# Substitutions in a nanobody against an ASCH domain-containing protein

The target is an ASCH domain-containing protein from Rothia nasimurium.

Target sequence: MKALLNGQKTATSSLYRHYVESGEDLPGVGQTELVIDSAGQPVCLLETTRVELVEAHDVTDEFVRAEGEGFDSWDEWWRAHRDFWSQGDEGMPVTPKDLVVCQWVKLVAP

Starting nanobody, numbered sequentially rather than by an antibody scheme: QVQLVESGGGLVQAEGSLRLSCLVSGDGFSESTLGWYRQAPGKQREFVARITSDWTARYADSVRGRFTISKDNSKKTLYLQMGSLQPEDTAVYYCRLDLYRPYWGQGTQVTVSS

All structures and binding changes described here are computed predictions, not laboratory measurements.

Trial 1. The substitution D98I, made in the starting design as the first template, is predicted to leave the binder holding the target less tightly. In the binder's CDR3 loop, Asp98 lies against target His18 and hydrogen-bonds to it. Isoleucine keeps the contact but cannot form the bond, and binder Arg45 and Arg58 each lose a hydrogen bond to the target backbone. A polar side chain may suit this site better. The template is unchanged.

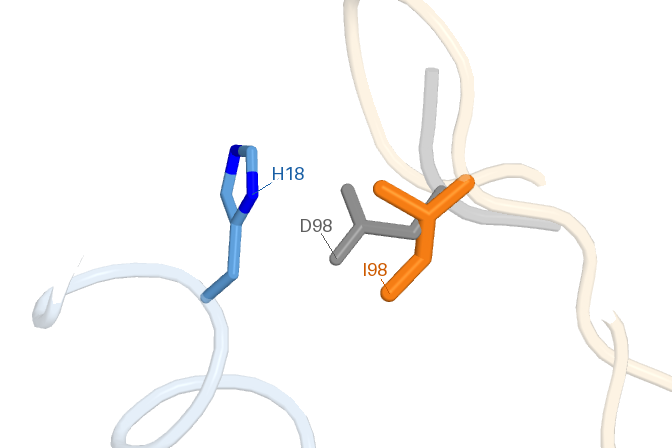
D98I beside target His18, with the old side chain in gray, the new one in orange and the target in blue. Throughout, dashed lines are the polar contacts of just the one model drawn; the description keeps to bonds found in a majority of the models.

Trial 2. The computed verdict on R96E is greatly reduced binding. Arg96, in CDR3, forms a salt bridge with target Glu21 and both touches and hydrogen-bonds to target Ser22. The variant cannot be placed reliably on the target, so its contacts are unknown. Reversing the charge plausibly turns attraction to Glu21 into repulsion. Arg96 stays.

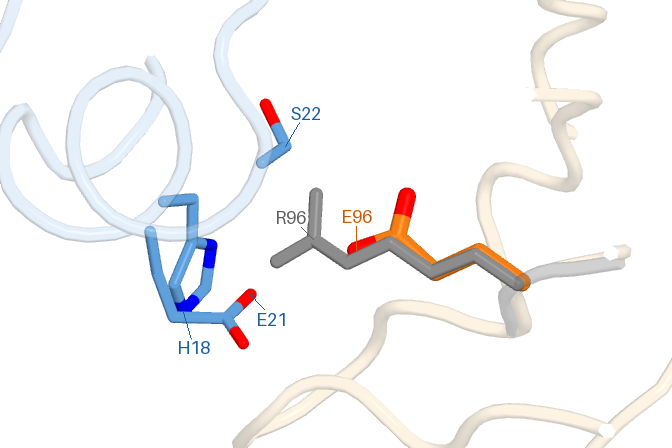
R96E laid onto the earlier design's pose, with target His18, Glu21 and Ser22.

Trial 3. With R58V and Y100D together, the complex is expected to form far less readily. In CDR2, Arg58 makes a salt bridge to target Glu24 and hydrogen bonds to target Gln31 and the backbone of Asp25 and Leu26. In CDR3, Tyr100 rests on target Gln87 and Gly88. No dependable bound structure emerges for the variant. Valine cannot reproduce the arginine's polar network, and aspartate adds negative charge near an acidic target loop, so either could be responsible. Both are dropped.

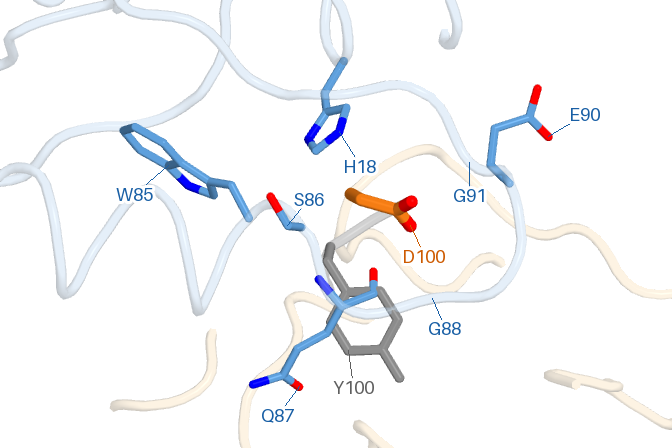
Y100D with target His18, Trp85, Gln87, Gly88 and Glu90.

Trial 4. Taken on its own, P102F appears to disfavor binding in the model. Pro102 of CDR3 sits against target Glu21, and phenylalanine reaches target Ser22 as well. Although binder Thr56 gains a hydrogen bond to target Glu33, framework residues Tyr37, Arg45 and Phe47 give up contacts with target Ser22, Glu21 and Glu24, respectively. The larger ring may displace the neighboring framework from the target. The template keeps Pro102.

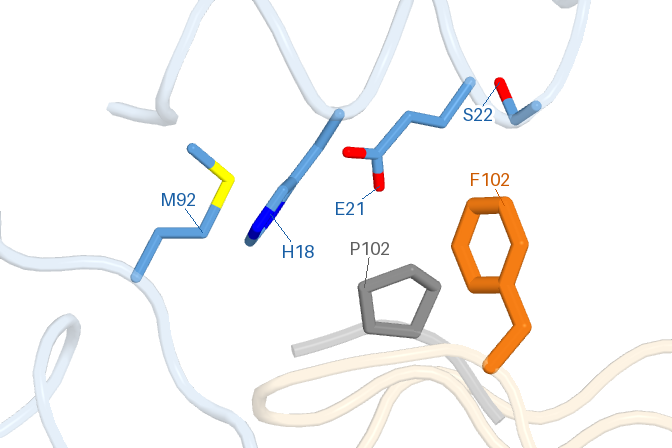
P102F with target His18, Glu21, Ser22 and Met92.

Trial 5. A57F seems to hurt predicted binding severely. Ala57 of CDR2 forms a backbone-to-backbone hydrogen bond with Leu34, on a strand of the target. The variant's position on the target is uncertain, but a phenyl ring may be too large to fit where the two backbones approach so closely. The substitution is discarded.

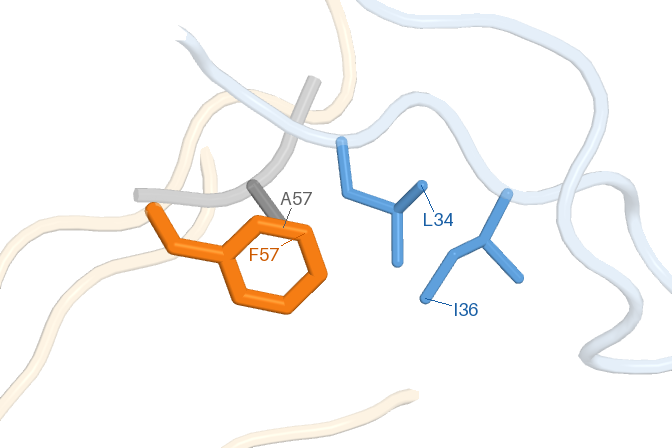
A57F with target Leu34 and Ile36.

Trial 6. When A57V is introduced, the modelled complex is tighter. Valine preserves the backbone hydrogen bond to target Leu34 and adds packing against target Leu34 and Ile36. Nearby, packing on target Glu33 passes from binder Arg58 to Thr56. Valine favors strand geometry, and the contrast with phenylalanine suggests a hydrophobic patch with room for only a small increase in bulk. This variant becomes the template.

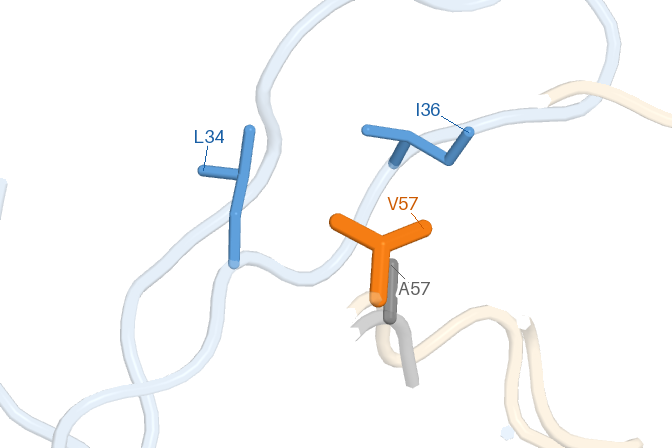
A57V with target Leu34 and Ile36.

Trial 7. D54H is predicted to leave the binder holding the target much less tightly. In the template, Asp54 of CDR2 hydrogen-bonds to the backbone of target Met1 and touches target Leu4. The histidine variant yields no trustworthy complex. Its ring may fit poorly, or the negative charge may be useful near target Lys9, which pairs with Asp54 in the starting design. Asp54 is retained.

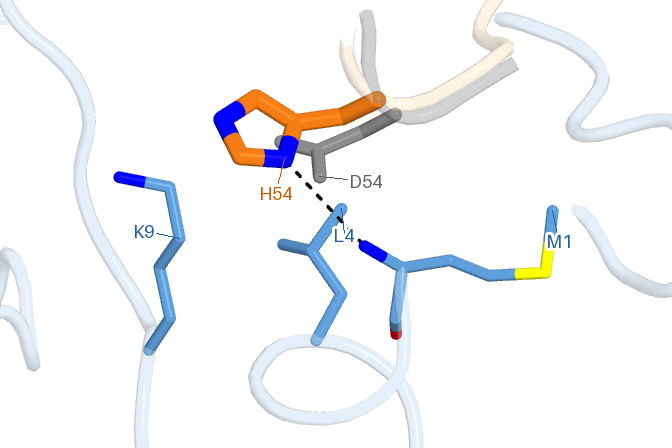
D54H with target Met1, Leu4 and Lys9.

Trial 8. The computed verdict on L99H is improved binding. Leucine at this CDR3 position lies against Phe84, in a target helix, and histidine does the same. An imidazole ring might pair well with the phenyl ring while tolerating solvent better than leucine, but the contacts themselves do not explain the gain. L99H joins the template.

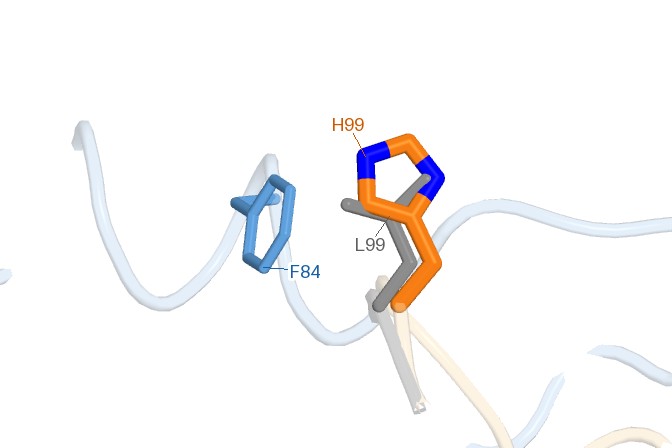
L99H with target Phe84.

Trial 9. With Y100K and R101K together, the complex is expected to form about as readily as before. Binder Tyr100 now spans target Phe84, Trp85, Gln87 and Gly88, whereas Lys100 meets target Gln87 and Glu90 and makes a backbone hydrogen bond with target Met92. Binder Arg101 forms a salt bridge with Glu90, which Lys101 only grazes, and binder His99 loses its contact with Phe84. The gains and losses may offset each other. Neither substitution is kept.

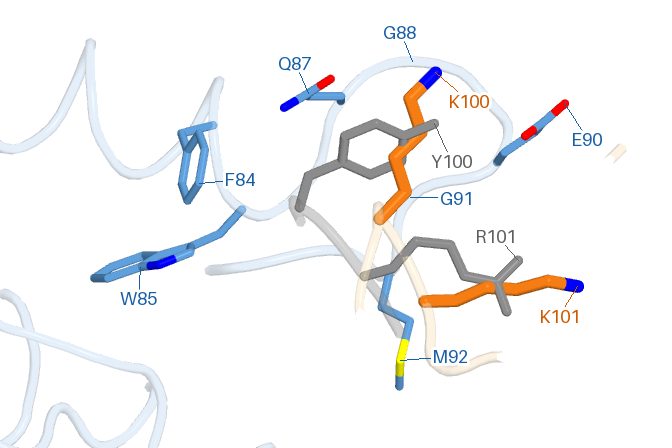
Y100K and R101K with target Phe84, Trp85, Gln87, Gly88, Glu90 and Met92.

Trial 10. Taken on its own, Y100R appears to be roughly binding-neutral in the model. Arginine stays against target Gln87 and Gly88 but gives up the tyrosine's contacts with target Phe84 and Trp85. The hydrogen bond from binder Asp98 to target His18 also disappears, as does the packing of binder Arg101 on target Glu90, while binder Arg58 gains contact with target Gln31. An aromatic ring seems unnecessary at position 100. The template is unchanged.

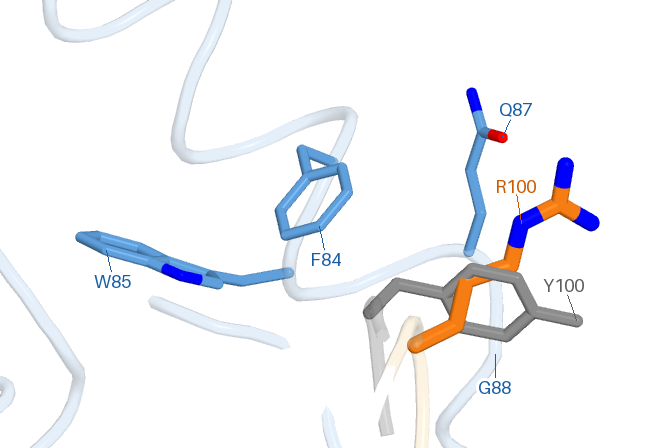
Y100R with target Phe84, Trp85, Gln87 and Gly88.

Trial 11. Y100T seems to matter little for predicted binding. Of the tyrosine's partners, the short threonine reaches only target Gln87, and binder Arg58 again settles against target Gln31. Such tolerance of a much smaller residue suggests that the broad footprint of Tyr100 contributes little overall. The substitution is not carried forward.

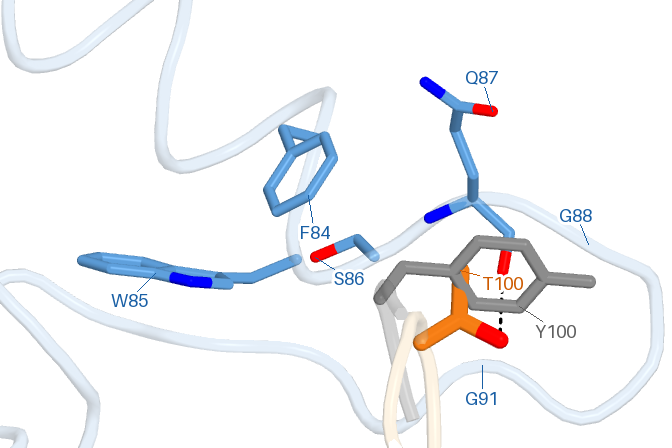
Y100T with target Phe84, Trp85, Ser86, Gln87 and Gly88.

Trial 12. When T56I and Y100R are introduced together, the modelled complex is tighter. In CDR2, Thr56 touches only target Glu33, while isoleucine also reaches the hydrophobic target Leu46. Binder Arg100 merely brushes target Ser86 and Gly88. Binder Arg58 regains packing on Glu33, although binder Asp54, Arg96 and Asp98 each lose a hydrogen bond. Because Y100R alone is neutral on the same template, the gain probably comes from Ile56, though a joint effect is possible. Both substitutions enter the template.

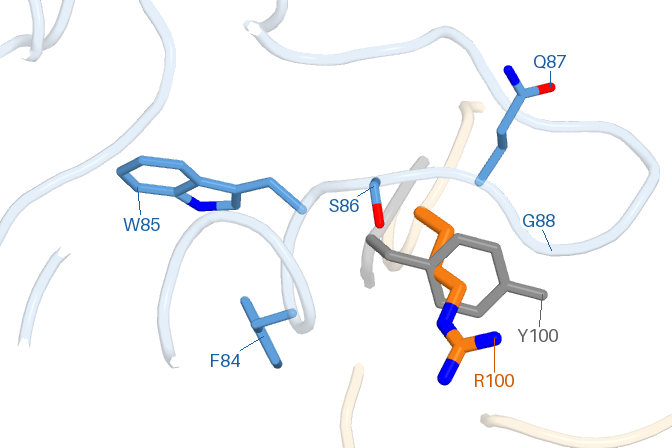
Y100R with target Phe84, Trp85, Ser86, Gln87 and Gly88.

Trial 13. R50N and I56W together are predicted to leave the binder holding the target much less tightly. Arg50 of CDR2 forms salt bridges with target Glu24 and Glu33, and binder Ile56 lies against target Glu33 and Leu46. The variant has no well-defined placement. Asparagine removes the charge that pairs with the glutamates, and tryptophan may crowd the target strands, but this trial cannot separate the two effects. Both are discarded.

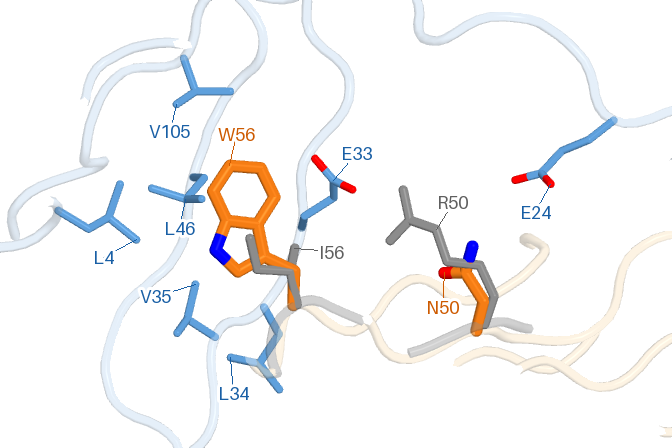
I56W and R50N with target Glu24, Glu33, Leu34, Val35 and Leu46.

Trial 14. The computed verdict on D98R is improved binding. In the current template, binder Asp98 scarcely reaches target His18. Arginine restores both the packing and the hydrogen bond, and binder Arg100 gains a hydrogen bond to target Gln87. The long polar side chain probably spans the gap better than aspartate while offering the bonding that isoleucine lacks, and its charge may suit the acidic surroundings. D98R is added to the template.

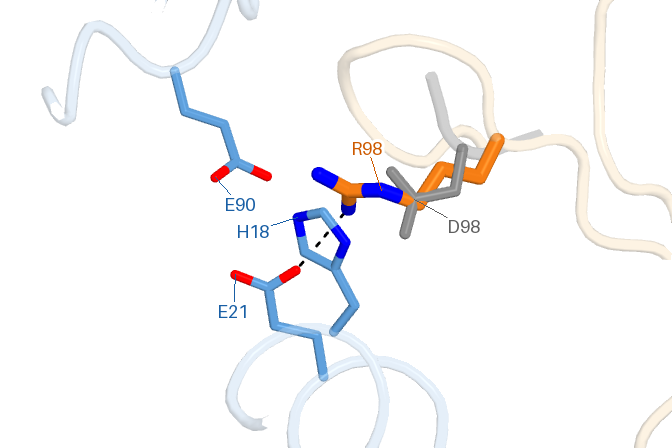
D98R with target His18, Glu21 and Glu90.

Trial 15. With R96K, the complex is expected to form less readily. Binder Arg96 now rests on target Ser22, whereas lysine makes only marginal contact with target Glu21 and Ser22. Binder Arg100 loses its hold on target Gln87, although binder Arg98 gains a hydrogen bond to the backbone of target Gly88. Since lysine keeps the charge, the reach and flat guanidinium group of arginine seem to matter too. Arg96 stays.

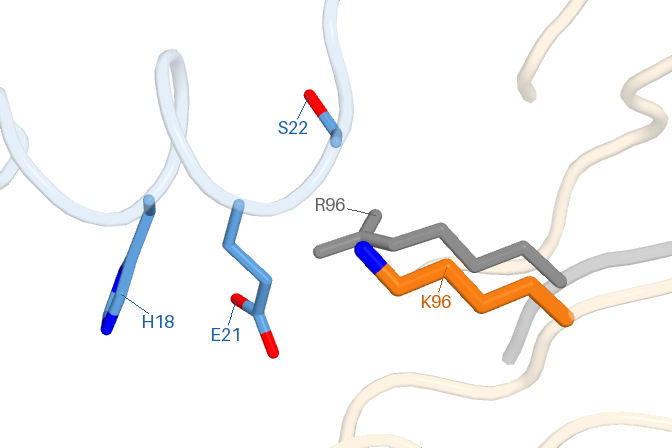
R96K with target His18, Glu21 and Ser22.

Trial 16. Taken on its own, R50Y appears to disfavor binding strongly in the model. Tyrosine touches target Glu24 and hydrogen-bonds to target Glu33, but both salt bridges are gone. Binder Val57 loses its packing on target Leu34, and binder Arg58 loses its packing on Glu24 and its bond to the backbone of target Asp25. A neutral hydroxyl is probably a poor replacement for a cation between two carboxylates. The template is unchanged.

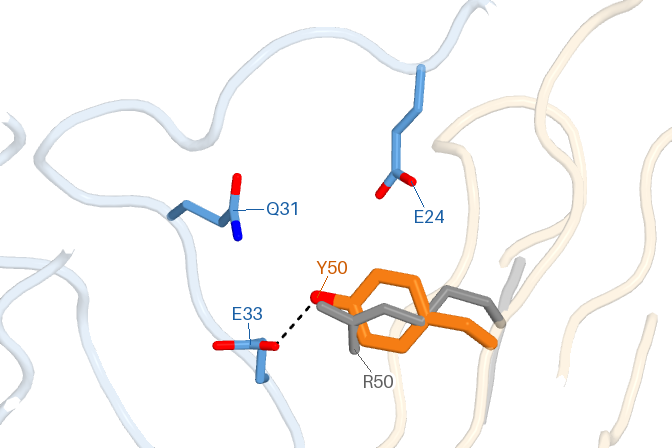
R50Y with target Glu24, Gln31 and Glu33.

Trial 17. R50W seems to hurt predicted binding severely. In place of the salt bridges, tryptophan hydrogen-bonds to target Glu24 and lies against target Glu33. Binder Tyr37 and Arg96 gain hydrogen bonds, but Val57 and Arg58 lose the same contacts as with tyrosine. A larger aromatic surface apparently cannot make up for the missing charge. The substitution is dropped.

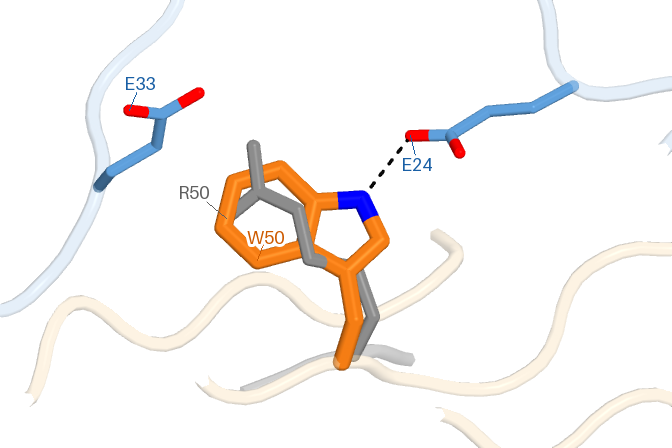
R50W with target Glu24 and Glu33.

Trial 18. When R50N is introduced alone, the modelled complex is much weaker. Binder Asn50 and Tyr37 hydrogen-bond to target Glu24, but the salt bridges vanish, and binder Arg58 loses its bonds to target Asp25, Leu26 and Gln31. Small and large neutral residues thus fare alike, which points to lost charge more than crowding. R50N could also account for trial 13, leaving the effect of I56W unknown. Arg50 is retained.

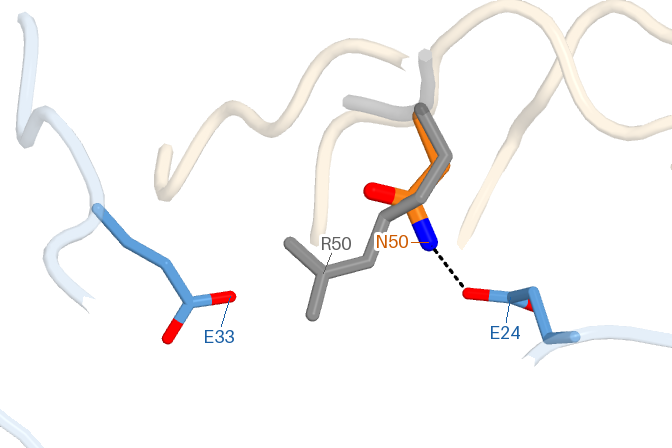
R50N with target Glu24 and Glu33.

The best design is the template from trial 14, carrying T56I, A57V, D98R, L99H and Y100R. It is predicted to bind far better than the starting nanobody, and its interface is modelled with confidence.

Final sequence: QVQLVESGGGLVQAEGSLRLSCLVSGDGFSESTLGWYRQAPGKQREFVARITSDWIVRYADSVRGRFTISKDNSKKTLYLQMGSLQPEDTAVYYCRLRHRRPYWGQGTQVTVSS

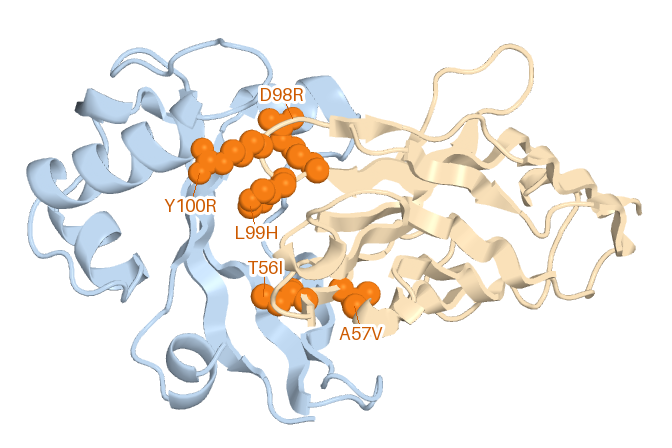
The whole final complex, with the target in pale blue, the binder in pale orange and the side chains that differ from the start as orange spheres.

The predictions favor a binder that meets this acidic surface with arginines. In CDR2, Arg50 bridges target Glu24 and Glu33, while Arg58 engages target Glu24, Gln31 and the backbone of Asp25 and Leu26. Beside them, binder Trp55 and Val57 pair their backbones with target Ile36 and Leu34. Modest, branched hydrophobic side chains are favored here: valine at position 57 and probably isoleucine at 56, against target Leu46. Framework Tyr37 and Phe47 add contacts with target Ser22 and Glu24.

In CDR3, the predictions favor Arg96 against target Ser22, Arg98 bonded to target His18 and, for unclear reasons, histidine over leucine at 99. Position 100 accepts varied side chains. They argue against a neutral residue at binder position 50, histidine at 54, phenylalanine at 57 or 102, isoleucine at 98, and either glutamate or lysine at 96.